# Reshaping a minibinder against a polyketide cyclase

We begin with a helical minibinder of 67 residues that has no settled way of sitting on its target, a polyketide cyclase from Actinomycetes. Every structure and outcome here comes from computation, and no binding has been measured.

The target: MRIRVAAAIAATPEQVWRVLIDVPRYRRWHPTLELLDGPPAGHLAPGAVLRWRANQGTPTEREFDVTVTEVTEPLTLAWEGGDPGIFFGHHSFTVVPEGDGTRLVDEEVFSGAMAQTLLAEHRTALEAEYHAGAAALKAVVEQQNPQRTI

The starting design: GFDFLDELKTIKFFAPGPQREIIQEVIDVYENGSKEELLKLLKELSQDDKIPPDFREFFEYIEKELE

Backbone model:
């Protein structure tokens, strides 16, 4: 079971990556995610555990842990969480050069015995959340990309 | 540590309406009851034919991990 969204960003892969990897700052721009616990900025590496809070102050508020599985600068950030036999998500962000800019691909693959049952009613809402996250990343990266002339 | 409370809340969020109420009862016992009360509830739910098989297996899994 897969959810996949993409956004075209008018910035370099390195500029997108700088914002994407700075997980402690998500609370300032990300519409749904706030980091509650994790490594300091610059220390994000495979095996690190991130504790996220999603949708604070709403009926859909939840907290969950993920384990970072890949940090390949400036191309791929991935993490995964949940119970592999029951309900598990592998989440990846791929930063792809596209012309003078970047194509961000935000993808989650769900697995486990309950994955189809649990996503049957919420797939559309979750896709909308991932679209909103990608749009917010695009906005903040493009705002942080003022032209500088030496 | 075990994040079964976090897992229960996540599964409740995604669950169909009837199963949400059952999961909420498990959450309530997890937060406010004894371990013995929780294990008894999980055992009963894992054996209840009115509960879908995937939810029964989930409750059995939690019971086993908490024993």

In each round, a script makes one or more swaps in the binder. We compare the result with the baseline, the best design so far.

## Round 1: F58M

We replace Phe58, in the binder's fourth helix, with methionine. Without a reliable pose, we cannot say what the phenylalanine touches.

Predicted binding with F58M improves, and this becomes our baseline. The binder now docks, with Met58 against the target's Ile86 and Met114. A flexible hydrophobic chain probably fits between them more easily than a rigid ring.

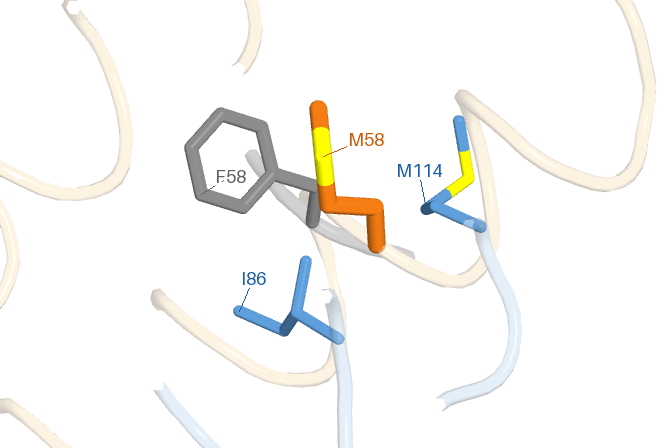
F58M beside the target's Ile86 and Met114, with the old side chain gray, the new one orange and target residues blue. Each close-up shows one of several predicted models, with close polar atoms joined by dashes; the text goes by what most predictions agree on, which may be fewer bonds.

## Round 2: E7S, A15N, P16V

In the binder's first helix, Glu7 lies against the target's Gly82, Asp83 and Phe87, hydrogen bonding to the backbone of the last two. In the following loop, Ala15 grazes the target's Leu118, while Pro16 has no lasting contact.

After these swaps, modelled binding is stronger, and we keep all three. Ser7 rests on the target's Ile86, and neither loop residue engages. The pose shifts, bringing the binder's Ile11, Glu57 and Tyr61 onto the target's Met114, Ala113 and Gly85, respectively. The binder's Asp6 leaves the target's Arg51 and Asp65, and its Thr10 leaves Phe87. Removing an acid beside the target's Asp83 may help, but no swap is tested alone.

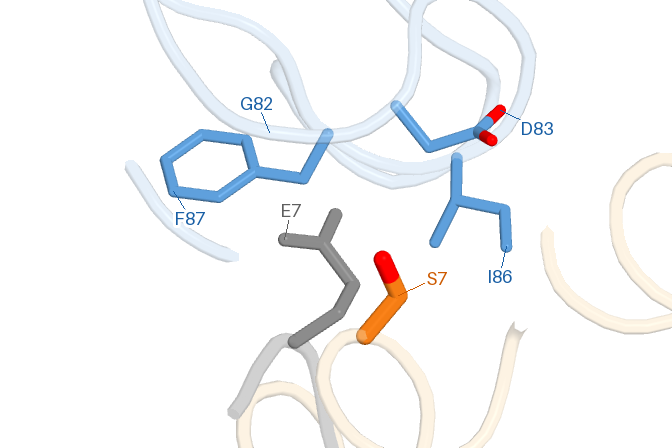
E7S with the target's Gly82, Asp83, Ile86 and Phe87.

## Round 3: S7L, D54V, I62A

The binder's Ser7 and Ile62 both touch the target's Ile86. Asp54, in the fourth helix like Ile62, leans on the target's Met114 and hydrogen bonds to Thr117.

In silico, this trio should lower affinity sharply, so the baseline stays. No dependable pose remains. Leucine may crowd the surface near Ile86 while alanine leaves a gap, though we cannot apportion the blame.

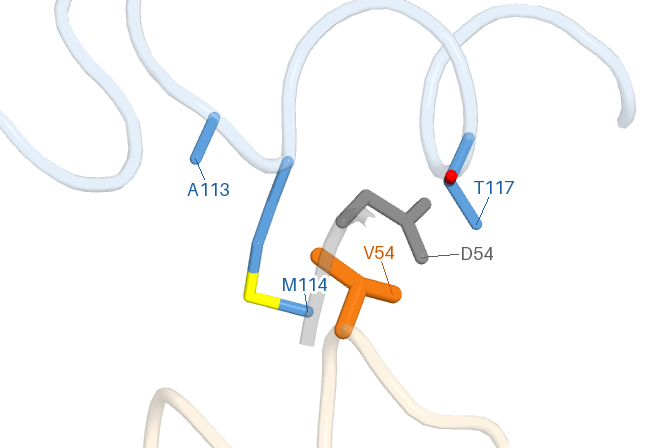
D54V with the target's Ala113, Met114 and Thr117.

## Round 4: F4L, F14N, M58I, Y61M

In the binder's first helix, Phe4 covers the target's Asp83 and Ile86, and Phe14 meets His122 through packing and a backbone hydrogen bond. In the fourth, Met58 spans the target's Ile86 and Met114, while Tyr61 lies over Asp83, Gly85 and Ile86, hydrogen bonding to Asp83.

Should the binder carry these swaps, its predicted affinity will fall steeply, so we drop them. Again the docking becomes uncertain. Losing three aromatic rings together plausibly strips away too much packing surface.

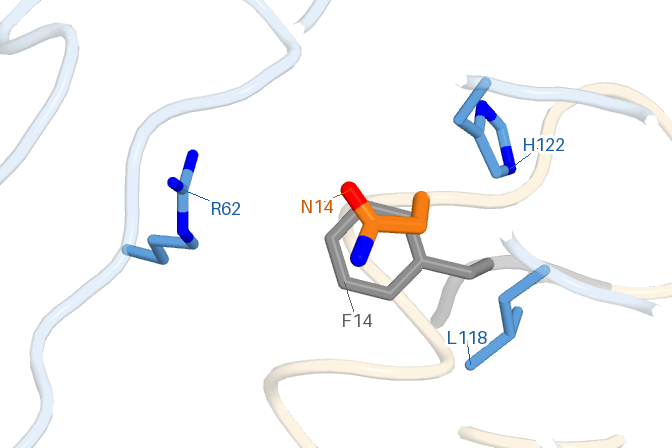
F14N with the target's Arg62, Leu118 and His122.

## Round 5: S7H, D54T

We return to the binder's Ser7, on the target's Ile86, and its Asp54, on Met114 and Thr117.

After these swaps, the binder is predicted to hold on far more loosely than the baseline, which stands. It finds no convincing position. Histidine may be too bulky here, as leucine may have been, but both arrive with a beta-branched residue at 54, which could itself disturb the helix.

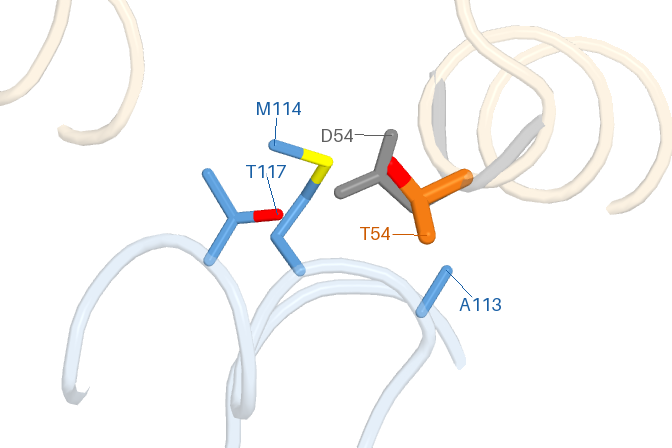
D54T, overlaid on the earlier design's pose, with the target's Ala113, Met114 and Thr117.

## Round 6: F4I, F14E, D54E

These swaps alter the binder's Phe4, on the target's Asp83 and Ile86, its Phe14, on His122, and its Asp54, on Met114 and Thr117.

The model suggests they may render the binder less potent at binding, and we set them aside. Ile4 only skims its partners. Glu14 touches and hydrogen bonds to the target's His122, while Glu54 keeps the bond to Thr117 but leaves Met114. The binder's Phe13 also slips off the target's Thr60. Polar bonds apparently fail to make up for the lost packing.

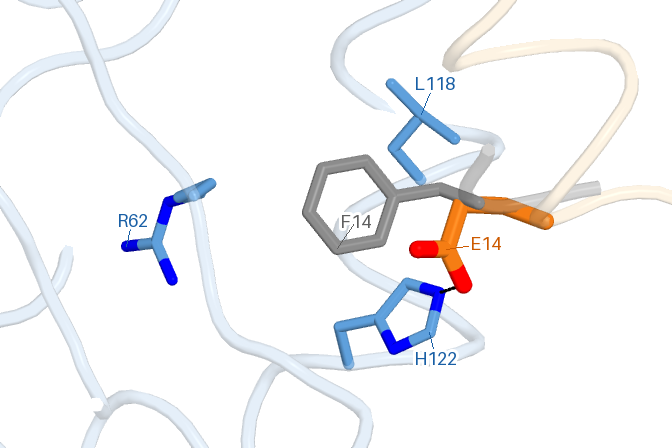
F14E with the target's Arg62, Leu118 and His122.

## Round 7: I11V, F13L

Both positions are in the binder's first helix. Ile11 contacts the target's Ile86, Met114 and Leu118, and Phe13 contacts Thr60.

Computed binding with this pair improves, giving us a new baseline. Val11 keeps only Met114, while Leu13 reaches the target's Arg62 as well as Thr60. The binder's Asp6 regains its salt bridge to the target's Arg51, and its Thr10 returns to Phe87. Smaller hydrophobic side chains may let the whole helix seat better.

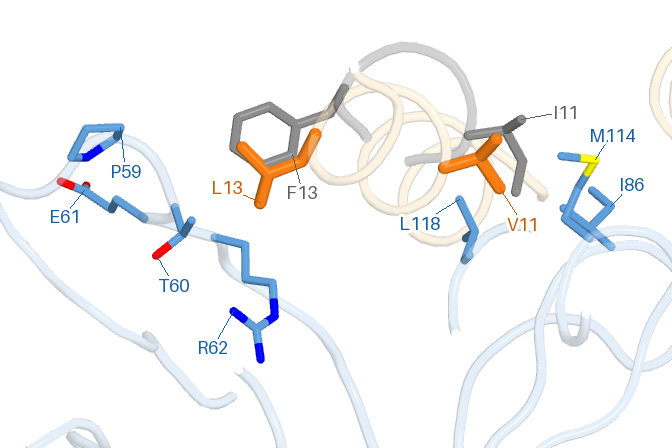
I11V and F13L with target residues including Thr60, Arg62, Ile86, Met114 and Leu118.

## Round 8: D6E

Asp6, in the binder's first helix, forms that salt bridge with the target's Arg51 but also sits near the like charge of Asp65.

After D6E, predicted binding is stronger, and we carry it forward. Yet Glu6 merely brushes the target's Arg51, Glu63, Phe64 and Asp65, while the binder's Phe14 picks up Thr60. Those contacts do not clearly explain the gain, though glutamate generally suits a helix better than aspartate.

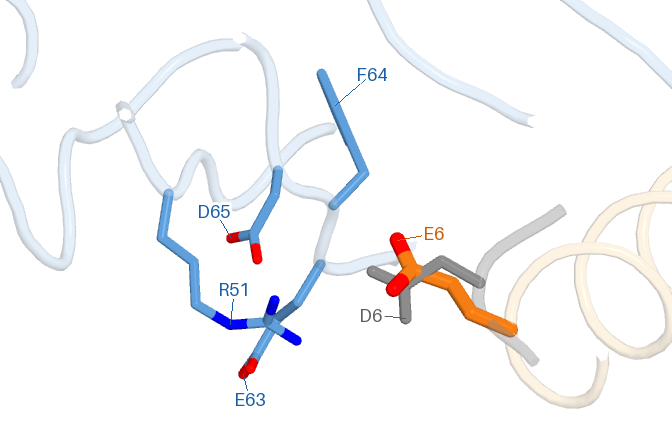
D6E with the target's Arg51, Glu63, Phe64 and Asp65.

## Round 9: N15V, I23M

Neither the binder's loop residue Asn15 nor Ile23, in its second helix, has a persistent partner on the target.

In silico, these swaps should raise affinity, and both join the baseline. Val15 lightly touches the target's Leu118, and Met23 stays clear of the interface. The binder's Glu6 now forms a salt bridge with the target's Arg51, so the benefit may be indirect.

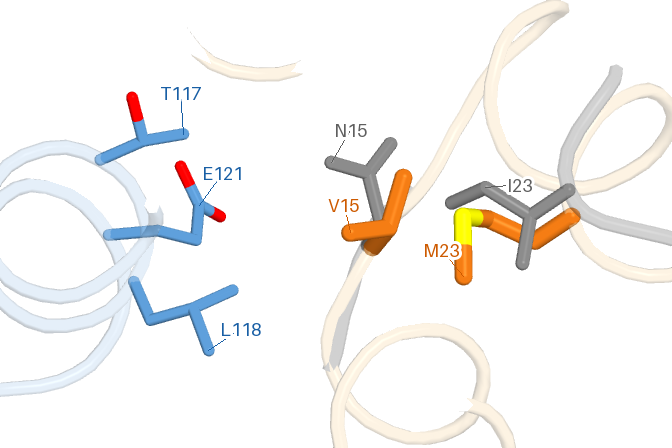
N15V and I23M with the target's Thr117, Leu118 and Glu121.

## Round 10: F4H, V11F

The binder's Phe4 rests on the target's Asp83 and Ile86, and its Val11 on Met114.

Should the binder carry this pair, its modelled affinity will drop a long way, so we keep the baseline. Phe11 reaches the target's Met114 and Leu118, and the binder's Phe14 also meets Leu118. His4 and Ser7 both hydrogen bond to the target's Asp83 but give up Ile86, and the binder's Leu13 loses Arg62. A large ring at 11 may wedge the helix out of place, although His4 could share responsibility.

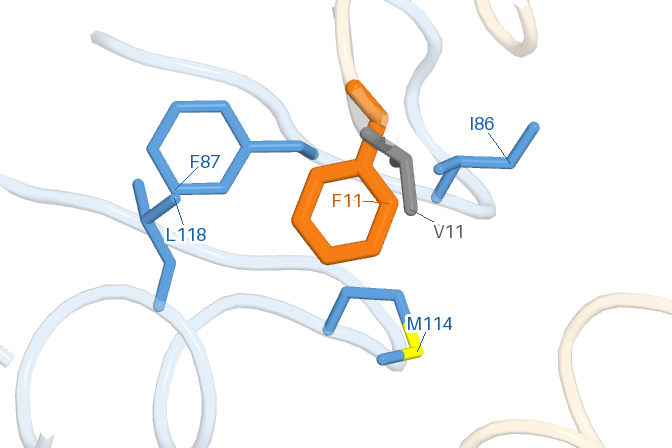
V11F with the target's Ile86, Phe87, Met114 and Leu118.

## Round 11: D54P

Now the binder's Asp54 changes alone. It touches the target's Met114 and hydrogen bonds to Thr117.

After D54P, the binder is expected to hold on about as tightly as the baseline, which we retain. Pro54 makes only glancing contact with the target's Ala113, Met114 and Thr117. The hydrogen bond therefore looks dispensable, perhaps because proline sits comfortably near the start of a helix.

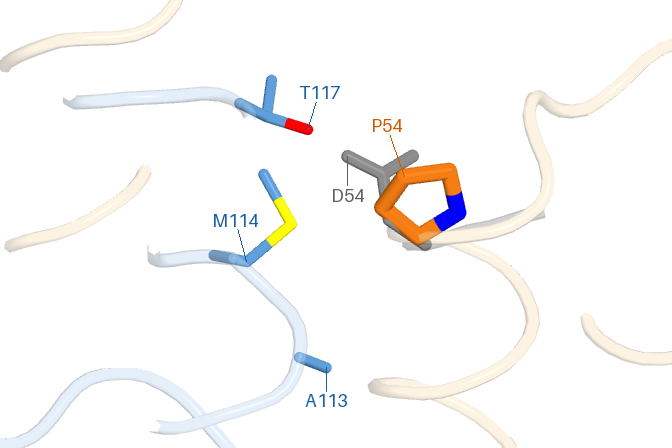
D54P with the target's Ala113, Met114 and Thr117.

## Round 12: F4Y, F14H

The binder's Phe4 still covers the target's Asp83 and Ile86. Its Phe14 now spans Thr60, Arg62 and His122, with the backbone hydrogen bond to His122.

By prediction, these swaps may render the binder much less potent at binding, and we discard them. Tyr4 retains only Asp83. His14 touches the target's Leu118 and His122, bonding to the latter, but abandons Thr60 and Arg62. So does the binder's Leu13, and the Glu6 salt bridge breaks. More polar rings seem to pull the helix from that side of the site.

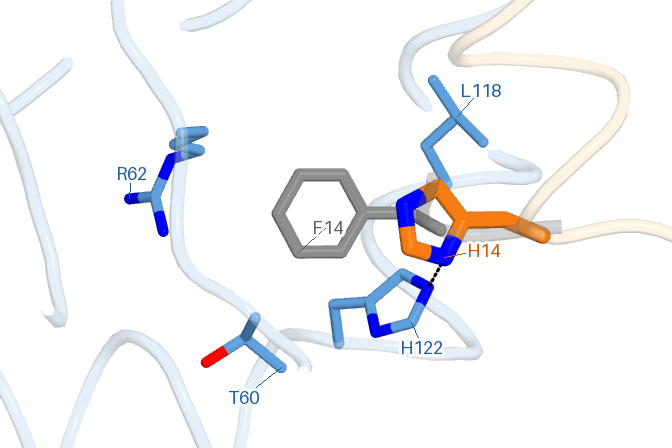
F14H with the target's Thr60, Arg62, Leu118 and His122.

## Round 13: D3E, S7V, Y30A, D54P

The binder's Asp3, in a loop, and Tyr30, in the second helix, make no regular target contact. Its Ser7 touches the target's Ile86, and its Asp54 meets Met114 and Thr117.

Predicted binding with these swaps improves, and all four enter the baseline. Val7 nestles against the target's Gly82, Asp83 and Ile86. The binder's Val11 adds Phe87 and Leu118, while its Phe4 leaves Asp83 and Ile86. Glu3 and Ala30 remain unengaged, and Pro54 is again peripheral. Compact, hydrophobic Val7 is a plausible contributor, but is never isolated.

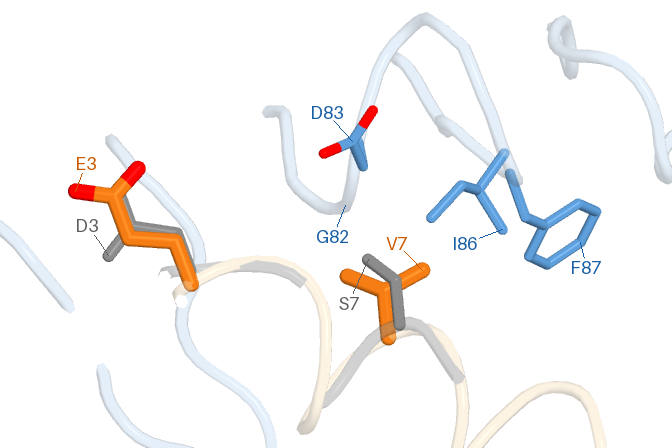
S7V and D3E with the target's Gly82, Asp83, Ile86 and Phe87.

## Round 14: P54S, M58Q, Y61H

Along the binder's fourth helix, Pro54 skims the target's Ala113, Met114 and Thr117. Met58 sits on Ile86 and Met114, and Tyr61 covers Asp83, Gly85 and Ile86, bonding to Asp83.

After these swaps, computed binding deteriorates severely, and the baseline remains. The binder no longer docks reliably. Glutamine and histidine probably make poor partners for the hydrophobic patch around the target's Ile86.

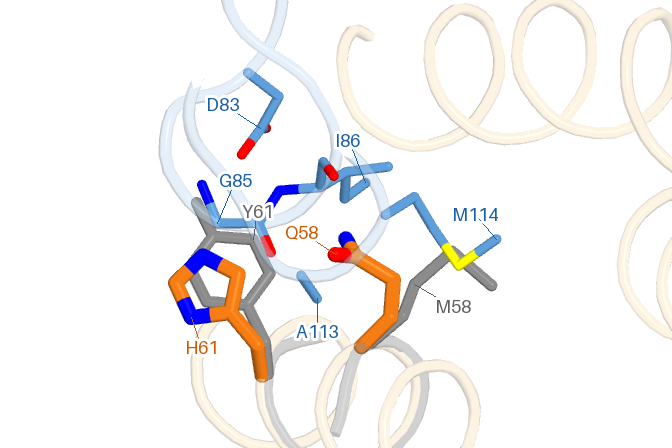
M58Q and Y61H, overlaid on the earlier design's pose, with the target's Asp83, Gly85, Ile86, Ala113 and Met114.

## Round 15: V11I

The binder's Val11 touches the target's Phe87, Met114 and Leu118. We restore the original isoleucine.

In silico, V11I should lower affinity, so valine stays. Ile11 has the same partners, and contacts alone do not explain the loss. Its extra carbon may overfill a snug space, which would agree with rounds 7 and 10.

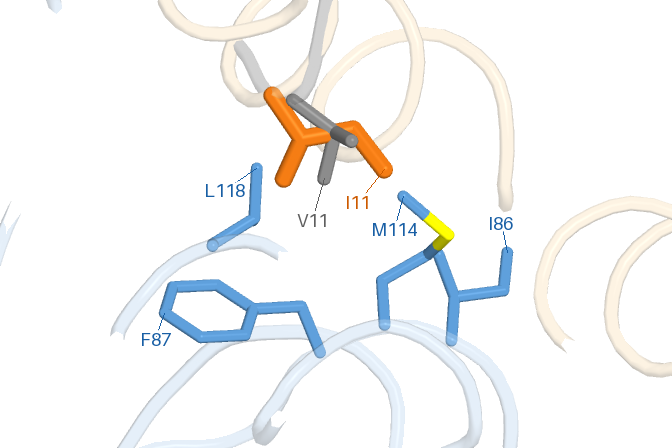
V11I with the target's Ile86, Phe87, Met114 and Leu118.

## Round 16: V11I, F14Y

Here we change the binder's Val11, on the target's Phe87, Met114 and Leu118, together with its Phe14, on Thr60, Arg62 and His122.

Should the binder carry both swaps, its expected affinity will fall, and we adopt neither. The contacts persist, and Tyr14 adds a hydrogen bond to the target's Arg62. That bond does not rescue Ile11, but we cannot judge tyrosine on its own.

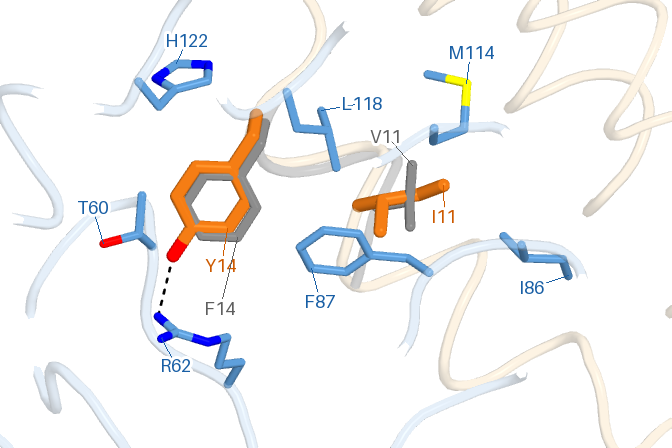
F14Y and V11I with the target's Thr60, Arg62, Ile86, Phe87, Met114, Leu118 and His122.

## What this target wants

Our best design comes from round 13. It has a well-defined modelled interface and is predicted to bind far better than the start.

Its sequence: GFEFLEVLKTVKLFVVGPQREIMQEVIDVAENGSKEELLKLLKELSQDDKIPPPFREMFEYIEKELE

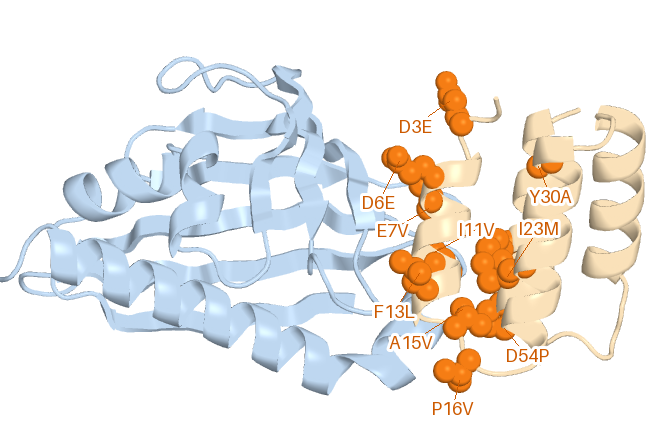
The final complex, with the target pale blue, the binder pale orange and side chains that differ from the start as orange spheres.

The predictions favor two binder helices sharing the hydrophobic surface around the target's Ile86 and Met114. From the fourth helix, flexible Met58 touches both, flanked by Phe55 on Met114, Ile62 on Ile86 and Glu57 on Ala113. Tyr61 supplies a ring for packing and a hydroxyl for the target's Asp83.

On the binder's first helix, they favor compact valines at 7 and 11, with Leu13 and aromatic Phe14 against the target's Thr60 and Arg62, and Phe14 also on His122. Glutamate is preferred at 6, where it pairs with the target's Arg51 despite the nearby Asp65. Position 54 tolerates aspartate or proline.

The predictions argue against extra bulk at binder position 11. More tentatively, since these swaps come in groups, they discourage large residues at 7, polar replacements at 14, 58 and 61, and replacing Phe4, even though it ends up without steady contact. Above all, they disfavor trading hydrophobic fit for an extra hydrogen bond.